A binder for this site on the putative nucleic acid-binding PIN domain protein from Burkholderiales has to reconcile different kinds of chemistry. A cluster of carboxylates, bordered by lysines, lies beside exposed aromatic and aliphatic side chains, and covering the nonpolar surface risks burying charges without a partner. The effects reported here come from computed structures and outcomes, and real binding may differ.

Target sequence: MIPKPPESRLVLVLDTNVCLDLFVFHDPRWASLLAGLQNGTLTAITKNSCRDEWLTVLHYKQLPITDETRPAISAAFDQLIRCTNPDLSSTIKLPICSDPDDQQFMELARDAHATHLITKDKALLKCAKKVAQLGLFQILSPEKFLGSVEF

Starting minibinder, 63 residues: MAKFFEEIYSDAEDEKYYKLARKIVRSWKYDLEQGGEPSPEMERFMKEARKFIREYERERRKQ

The binder's first helix runs from target T56 and Y60 across the acidic cluster of E53, D99, D102 and D121. Its second helix lies against target F25 and the Y60 to P64 loop. Each variant is made from, and compared with, the best design so far.

K16->M, in the first helix, leaves predicted affinity about the same. The lysine rests against target T56, but the variant cannot be placed reliably, so the methionine's contacts are unknown. K16 stays.

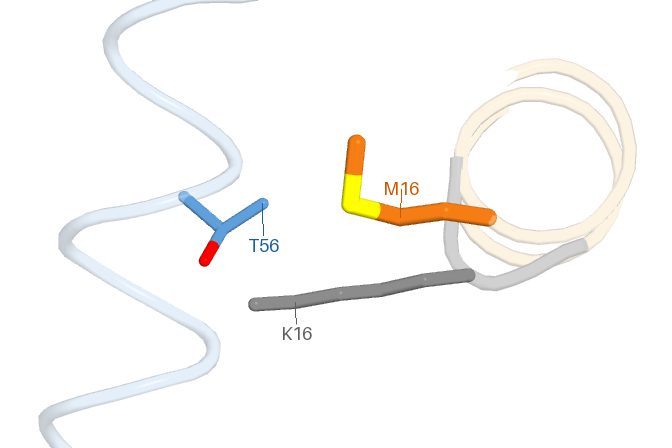
K16->M near target T56, with the old side chain in gray, the new one in orange and target residues in blue. The close-ups each come from a single predicted structure, whose polar contacts are dashed; the description keeps to bonds found in a majority of the models.

K23->R is predicted to boost binding. The arginine keeps the lysine's salt bridges to target E53 and D102, and trades a hydrogen bond to the D101 backbone for contact with D99 and D101. Its broad guanidinium group probably suits the clustered carboxylates better than a compact amine. R23 is carried forward.

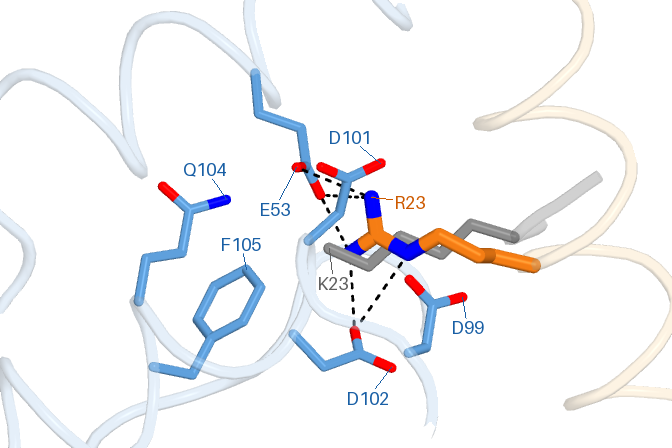
K23->R among target E53, D99, D101 and D102.

With S27->A, predicted affinity increases. The serine touches target N17 and K120, and the alanine reaches D121 as well. Farther along the helix, binder Y17 gains a backbone hydrogen bond with target Y60, while binder I24 loses its contacts with target N17. A small, helix-favoring residue may let the helix settle more closely, and A27 is kept.

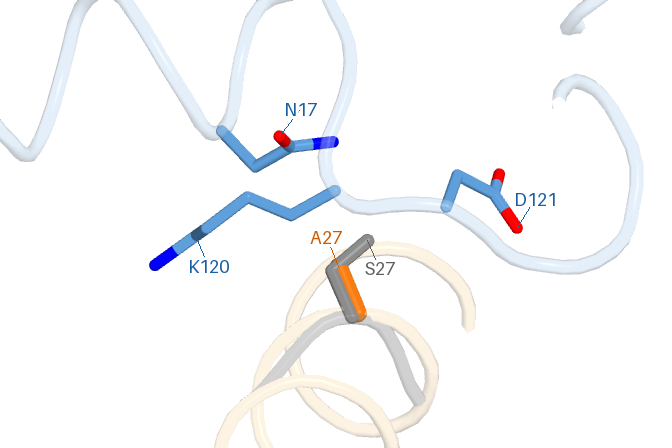
S27->A beside target N17, K120 and D121.

Y17->F is predicted to diminish binding sharply. The tyrosine touches target T56 and makes the backbone hydrogen bond with Y60. The phenylalanine loses both and lies against H59 and Y60, and binder A21 also loses its backbone hydrogen bond with Y60. Although only a hydroxyl is removed, this stretch of helix appears to sit differently. Y17 stays.

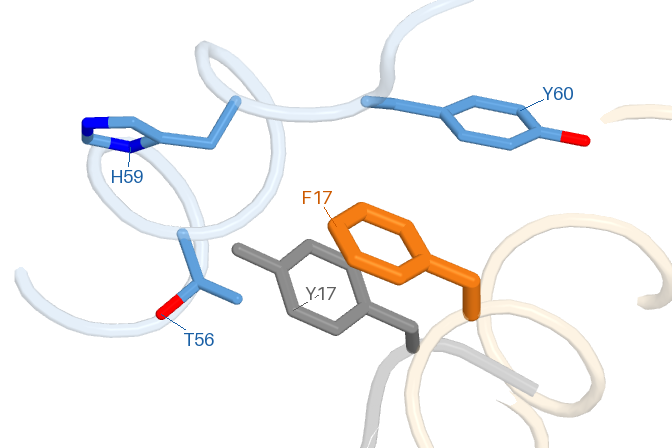
Y17->F near target T56, H59 and Y60.

When R26->Q, A27->D and F45->M are combined, predicted affinity decreases steeply, and no reliable complex emerges. Binder R26 had formed salt bridges with target D99, D102 and D121, which glutamine cannot do. The new aspartate brings negative charge to a position beside target D121, and the methionine replaces a ring lying on target F25, Y60, Q62 and L63. Any of these could be responsible, and none is kept.

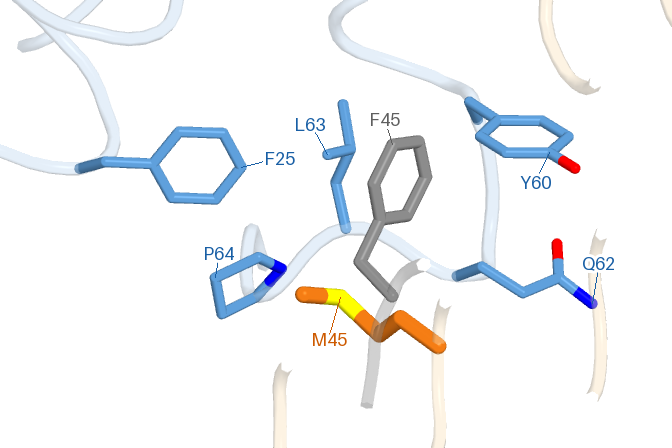
F45->M near target F25, Y60, Q62 and L63.

L20->F, D31->E and M42->E together are predicted to diminish binding. The binder shifts, and its F20 touches target L20, V57 and Y60 but gives up the leucine's contacts with E53 and T56. Binder Y17 loses its hold on T56 and its hydrogen bond with Y60. Binder E31 keeps the salt bridges to target R29 and K120, whereas E42 sits close to the like charges of target D21 and D27. Bulk at position 20 and repulsion at 42 are both plausible causes, and the set is dropped.

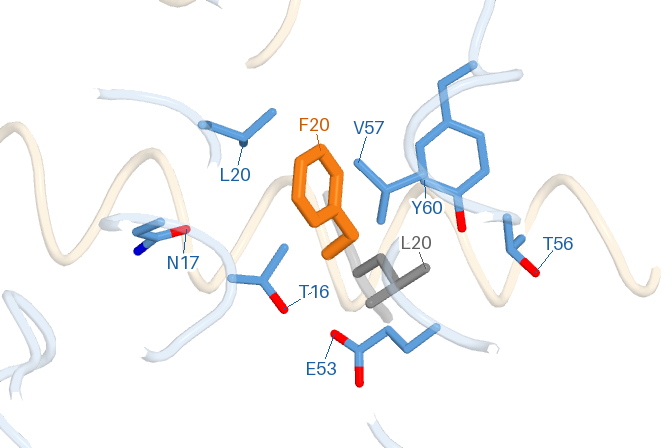
L20->F among target L20, E53, T56, V57 and Y60.

M42->Q, in the second helix, makes little difference to predicted affinity. The glutamine touches target F25, as the methionine does, and adds a hydrogen bond to target D27, while binder I24 loses contact with V57. The position seems to tolerate a neutral polar group, but M42 remains in place.

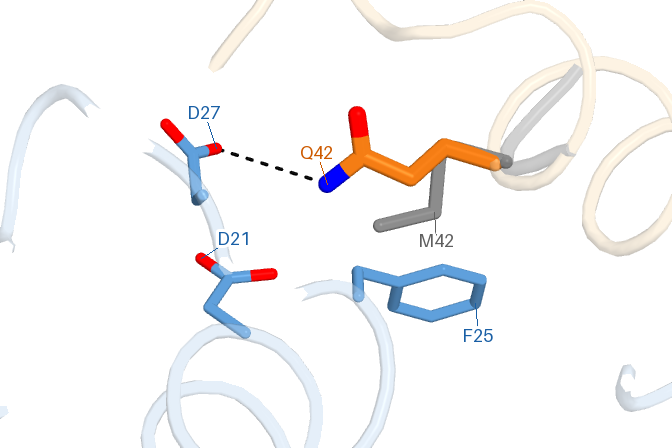
M42->Q near target D21, F25 and D27.

F45->M on its own is predicted to diminish binding greatly. The phenylalanine spans target F25, Y60, Q62 and L63, and without it the binder has no dependable placement. A flexible methionine probably cannot replace this broad, rigid surface. F45 stays, and since this substitution alone could explain the earlier loss with R26->Q and A27->D, their separate effects are unknown.

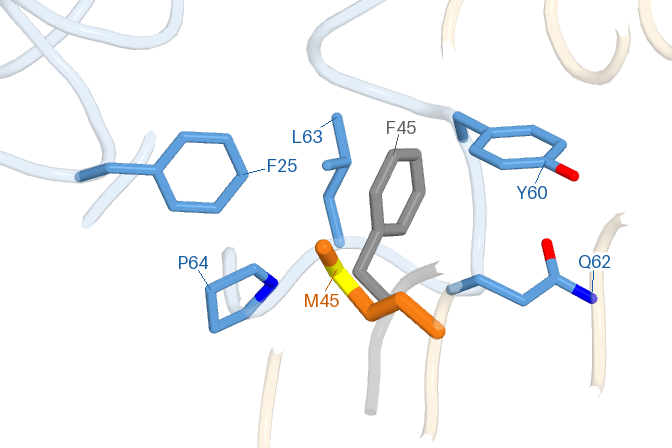
F45->M against target F25, Y60, Q62, L63 and P64.

A27->L brings a large decrease in predicted affinity. The alanine fits against target N17, K120 and D121, whereas the leucine variant yields no trustworthy complex. Since alanine also outperforms serine, the likely explanation is a tight space with room for little more than a methyl group. A27 is retained.

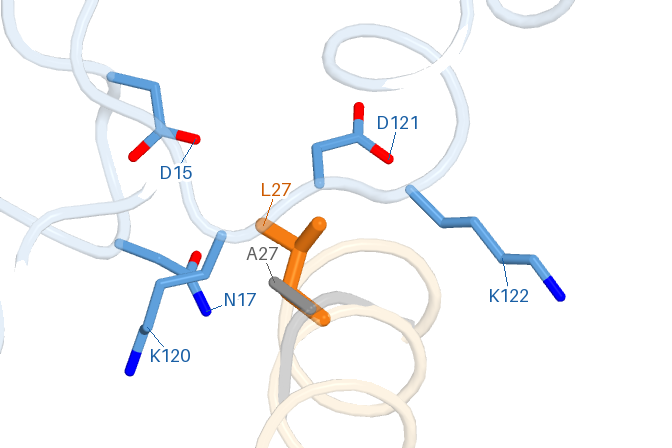
A27->L among target D15, N17, K120, D121 and K122.

After Y17->N, predicted affinity decreases. The asparagine touches target Y60 but not T56, and the backbone hydrogen bonds linking binder positions 17 and 21 to Y60 disappear. The phenylalanine variant loses the same interactions, which suggests that they matter. The tyrosine is kept.

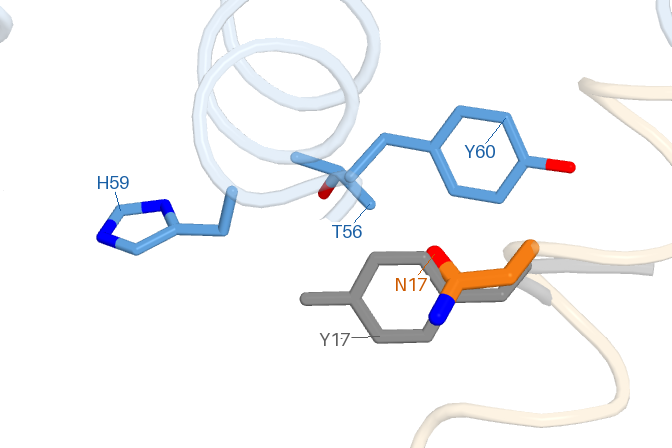
Y17->N near target T56, H59 and Y60.

The pair R23->H and E41->D is predicted to diminish binding severely, and the binder's position becomes uncertain. Histidine is shorter than arginine and mostly uncharged, making it a poor replacement in the salt bridges to target E53 and D102. Aspartate shortens a side chain that had touched target F25 and P64. The lost charge is a plausible cause, but the effects are not separated, and neither substitution is kept.

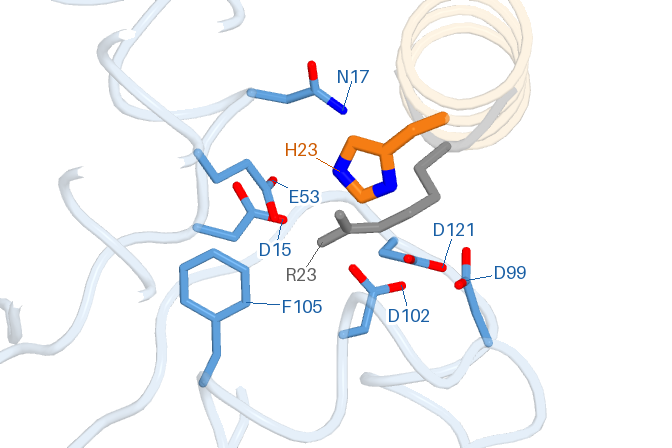
R23->H facing target E53, D99, D102 and D121.

Combining L20->I with E48->F is predicted to boost binding. The isoleucine keeps the leucine's contacts with target E53, T56 and Y60, though not V57. In the second helix, the glutamate touches only target Q62, while the phenylalanine extends to K61, perhaps using the nonpolar stems of both side chains. The gain belongs to the pair, and both are carried forward.

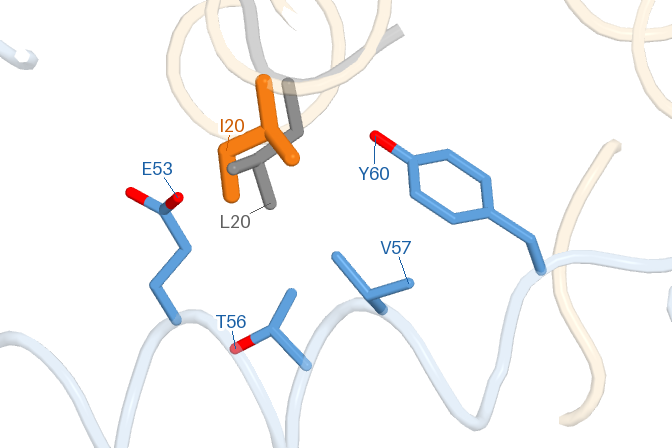
L20->I near target E53, T56, V57 and Y60.

With F45->E, predicted affinity decreases dramatically. The ring's contacts with target Y60, Q62 and L63 give way to an unresolved binding mode. As with methionine, the aromatic surface is gone, and a carboxylate would also be costly to bury here. F45 stays.

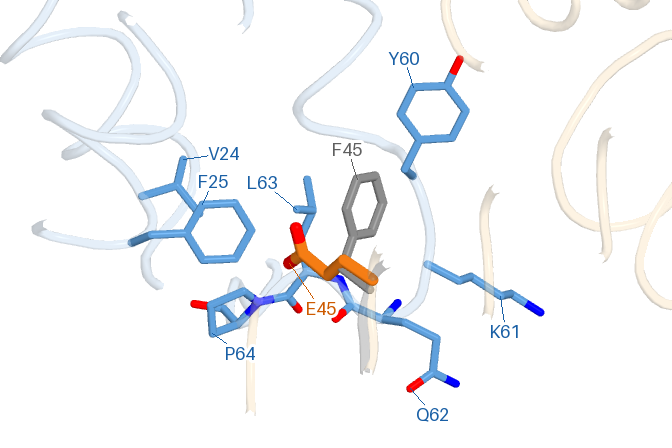
F45->E, laid onto the earlier design's pose, near target F25, Y60, Q62 and L63.

Y17->M has essentially no effect on predicted affinity. Like the tyrosine, the methionine touches target T56 and Y60 and preserves the backbone hydrogen bond with Y60. Neither a ring nor a hydroxyl is therefore essential. What tyrosine and methionine share, and phenylalanine and asparagine lack, is the T56 contact and that hydrogen bond. The best design so far keeps Y17.

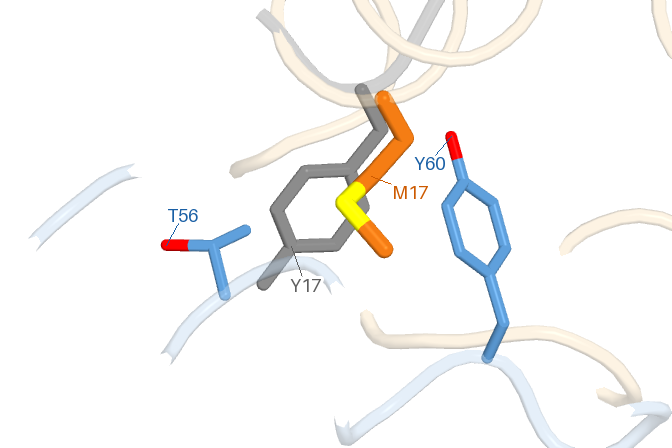
Y17->M against target T56 and Y60.

F45->L with F48->Q is predicted to diminish binding substantially. Both rings that cover the target's Y60 to L63 stretch are removed, and the complex can no longer be modelled with confidence. The result fits a need for phenylalanine at 45, although the leucine's share of the loss is not isolated. Both rings are retained.

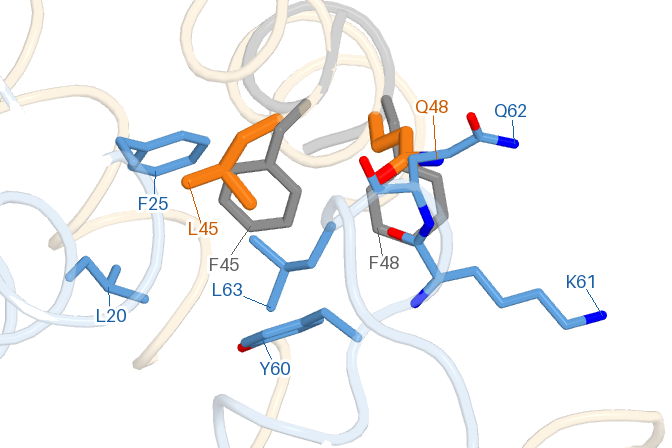
F45->L and F48->Q, laid onto the earlier design's pose, near target Y60, K61, Q62 and L63.

F48->N decreases predicted affinity. The asparagine forms a hydrogen bond with target Q62 but loses the ring's contact with K61, and binder Y30 moves from target K122 and L125 to W30 and K120. An exposed hydrogen bond apparently does not compensate for the broader contact. F48 stays, and this result suggests that it contributed to the earlier gain alongside L20->I.

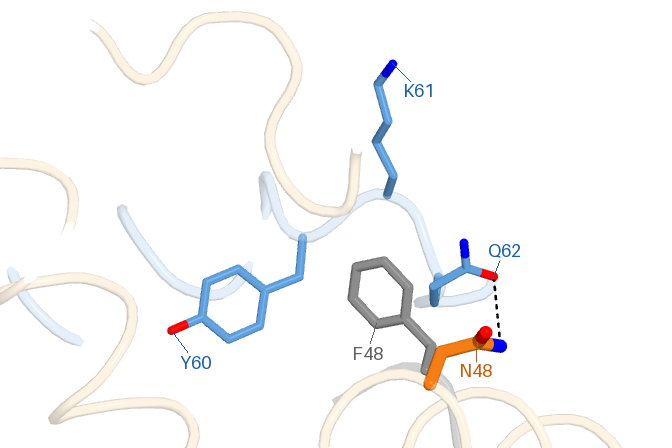
F48->N beside target Y60, K61 and Q62.

M42->Q, now in the design carrying I20 and F48, again leaves predicted affinity nearly unchanged. The glutamine keeps the contact with target F25 and adds the hydrogen bond to target D27, which may only repay the cost of shedding water. It is not adopted from this variant.

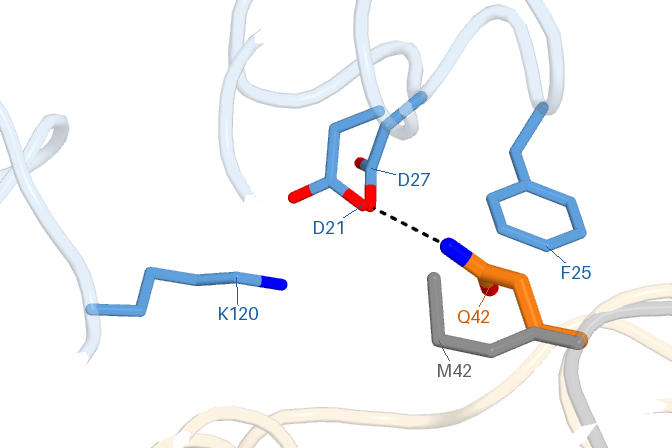
M42->Q near target D21, F25, D27 and K120.

For M42->F with R44->G, predicted affinity holds roughly steady. The phenylalanine touches target F25 just as the methionine does, and position 44 has no consistent target contact before or after. Binder Y30 shifts from target K122 and L125 toward W30, K120 and S141. The larger ring finds no new partner, and the pair is set aside.

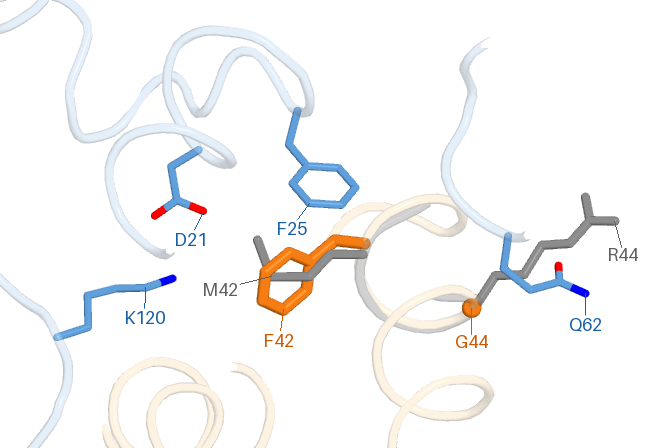
M42->F and R44->G, with target D21, F25, Q62 and K120.

F5->E, W28->Y and M42->Q together are predicted to boost binding. Position 5, in the binder's N-terminal loop, loses its contact with target Y60. Binder Y28 only grazes target K120, where the tryptophan had no lasting contact. Binder Q42 stays against target F25 and now forms hydrogen bonds with both D21 and D27. Because M42->Q alone is neutral, the gain probably depends on the other substitutions or on the combination, and the contacts do not settle which. All three are kept.

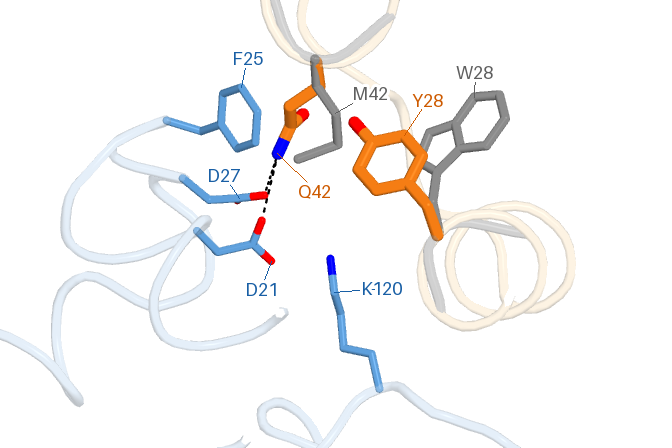
M42->Q and W28->Y near target D21, F25, D27 and K120.

This variant is the best design overall, with a confidently modelled interface and a predicted affinity far above that of the start. It carries F5->E, L20->I, K23->R, S27->A, W28->Y, M42->Q and E48->F.

Final sequence: MAKFEEEIYSDAEDEKYYKIARRIVRAYKYDLEQGGEPSPEQERFMKFARKFIREYERERRKQ

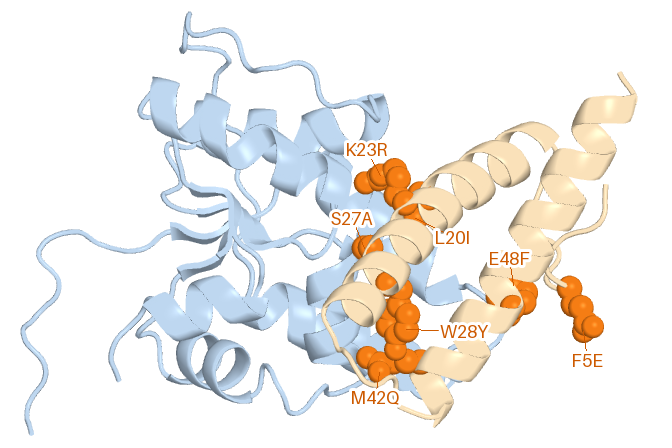
The whole final complex, with the target in pale blue, the binder in pale orange and the side chains that differ from the start as orange spheres.

The predictions favor a binder that brings positive charge to the target's acidic cluster and aromatic rings to its Y60 to L63 stretch. In the first helix, arginine is preferred to lysine at 23, with alanine at 27 to fit against target N17, K120 and D121. Binder R26 and D31 supply further salt bridges, though neither is tested alone. Position 17 takes tyrosine or methionine, which touch target T56 and keep the backbone hydrogen bond with Y60, and isoleucine at 20 is compatible with that arrangement. In the second helix, phenylalanine is favored at both 45 and 48, while position 42 is more permissive, accepting methionine, glutamine or phenylalanine against target F25.

The predictions argue against replacing F45, putting a bulky residue at 27, or using phenylalanine or asparagine at 17 or asparagine at 48. Removing positive charge at 23 or 26, adding negative charge at 27 or 42, and placing phenylalanine at 20 also look unfavorable, although that evidence comes only from combined substitutions.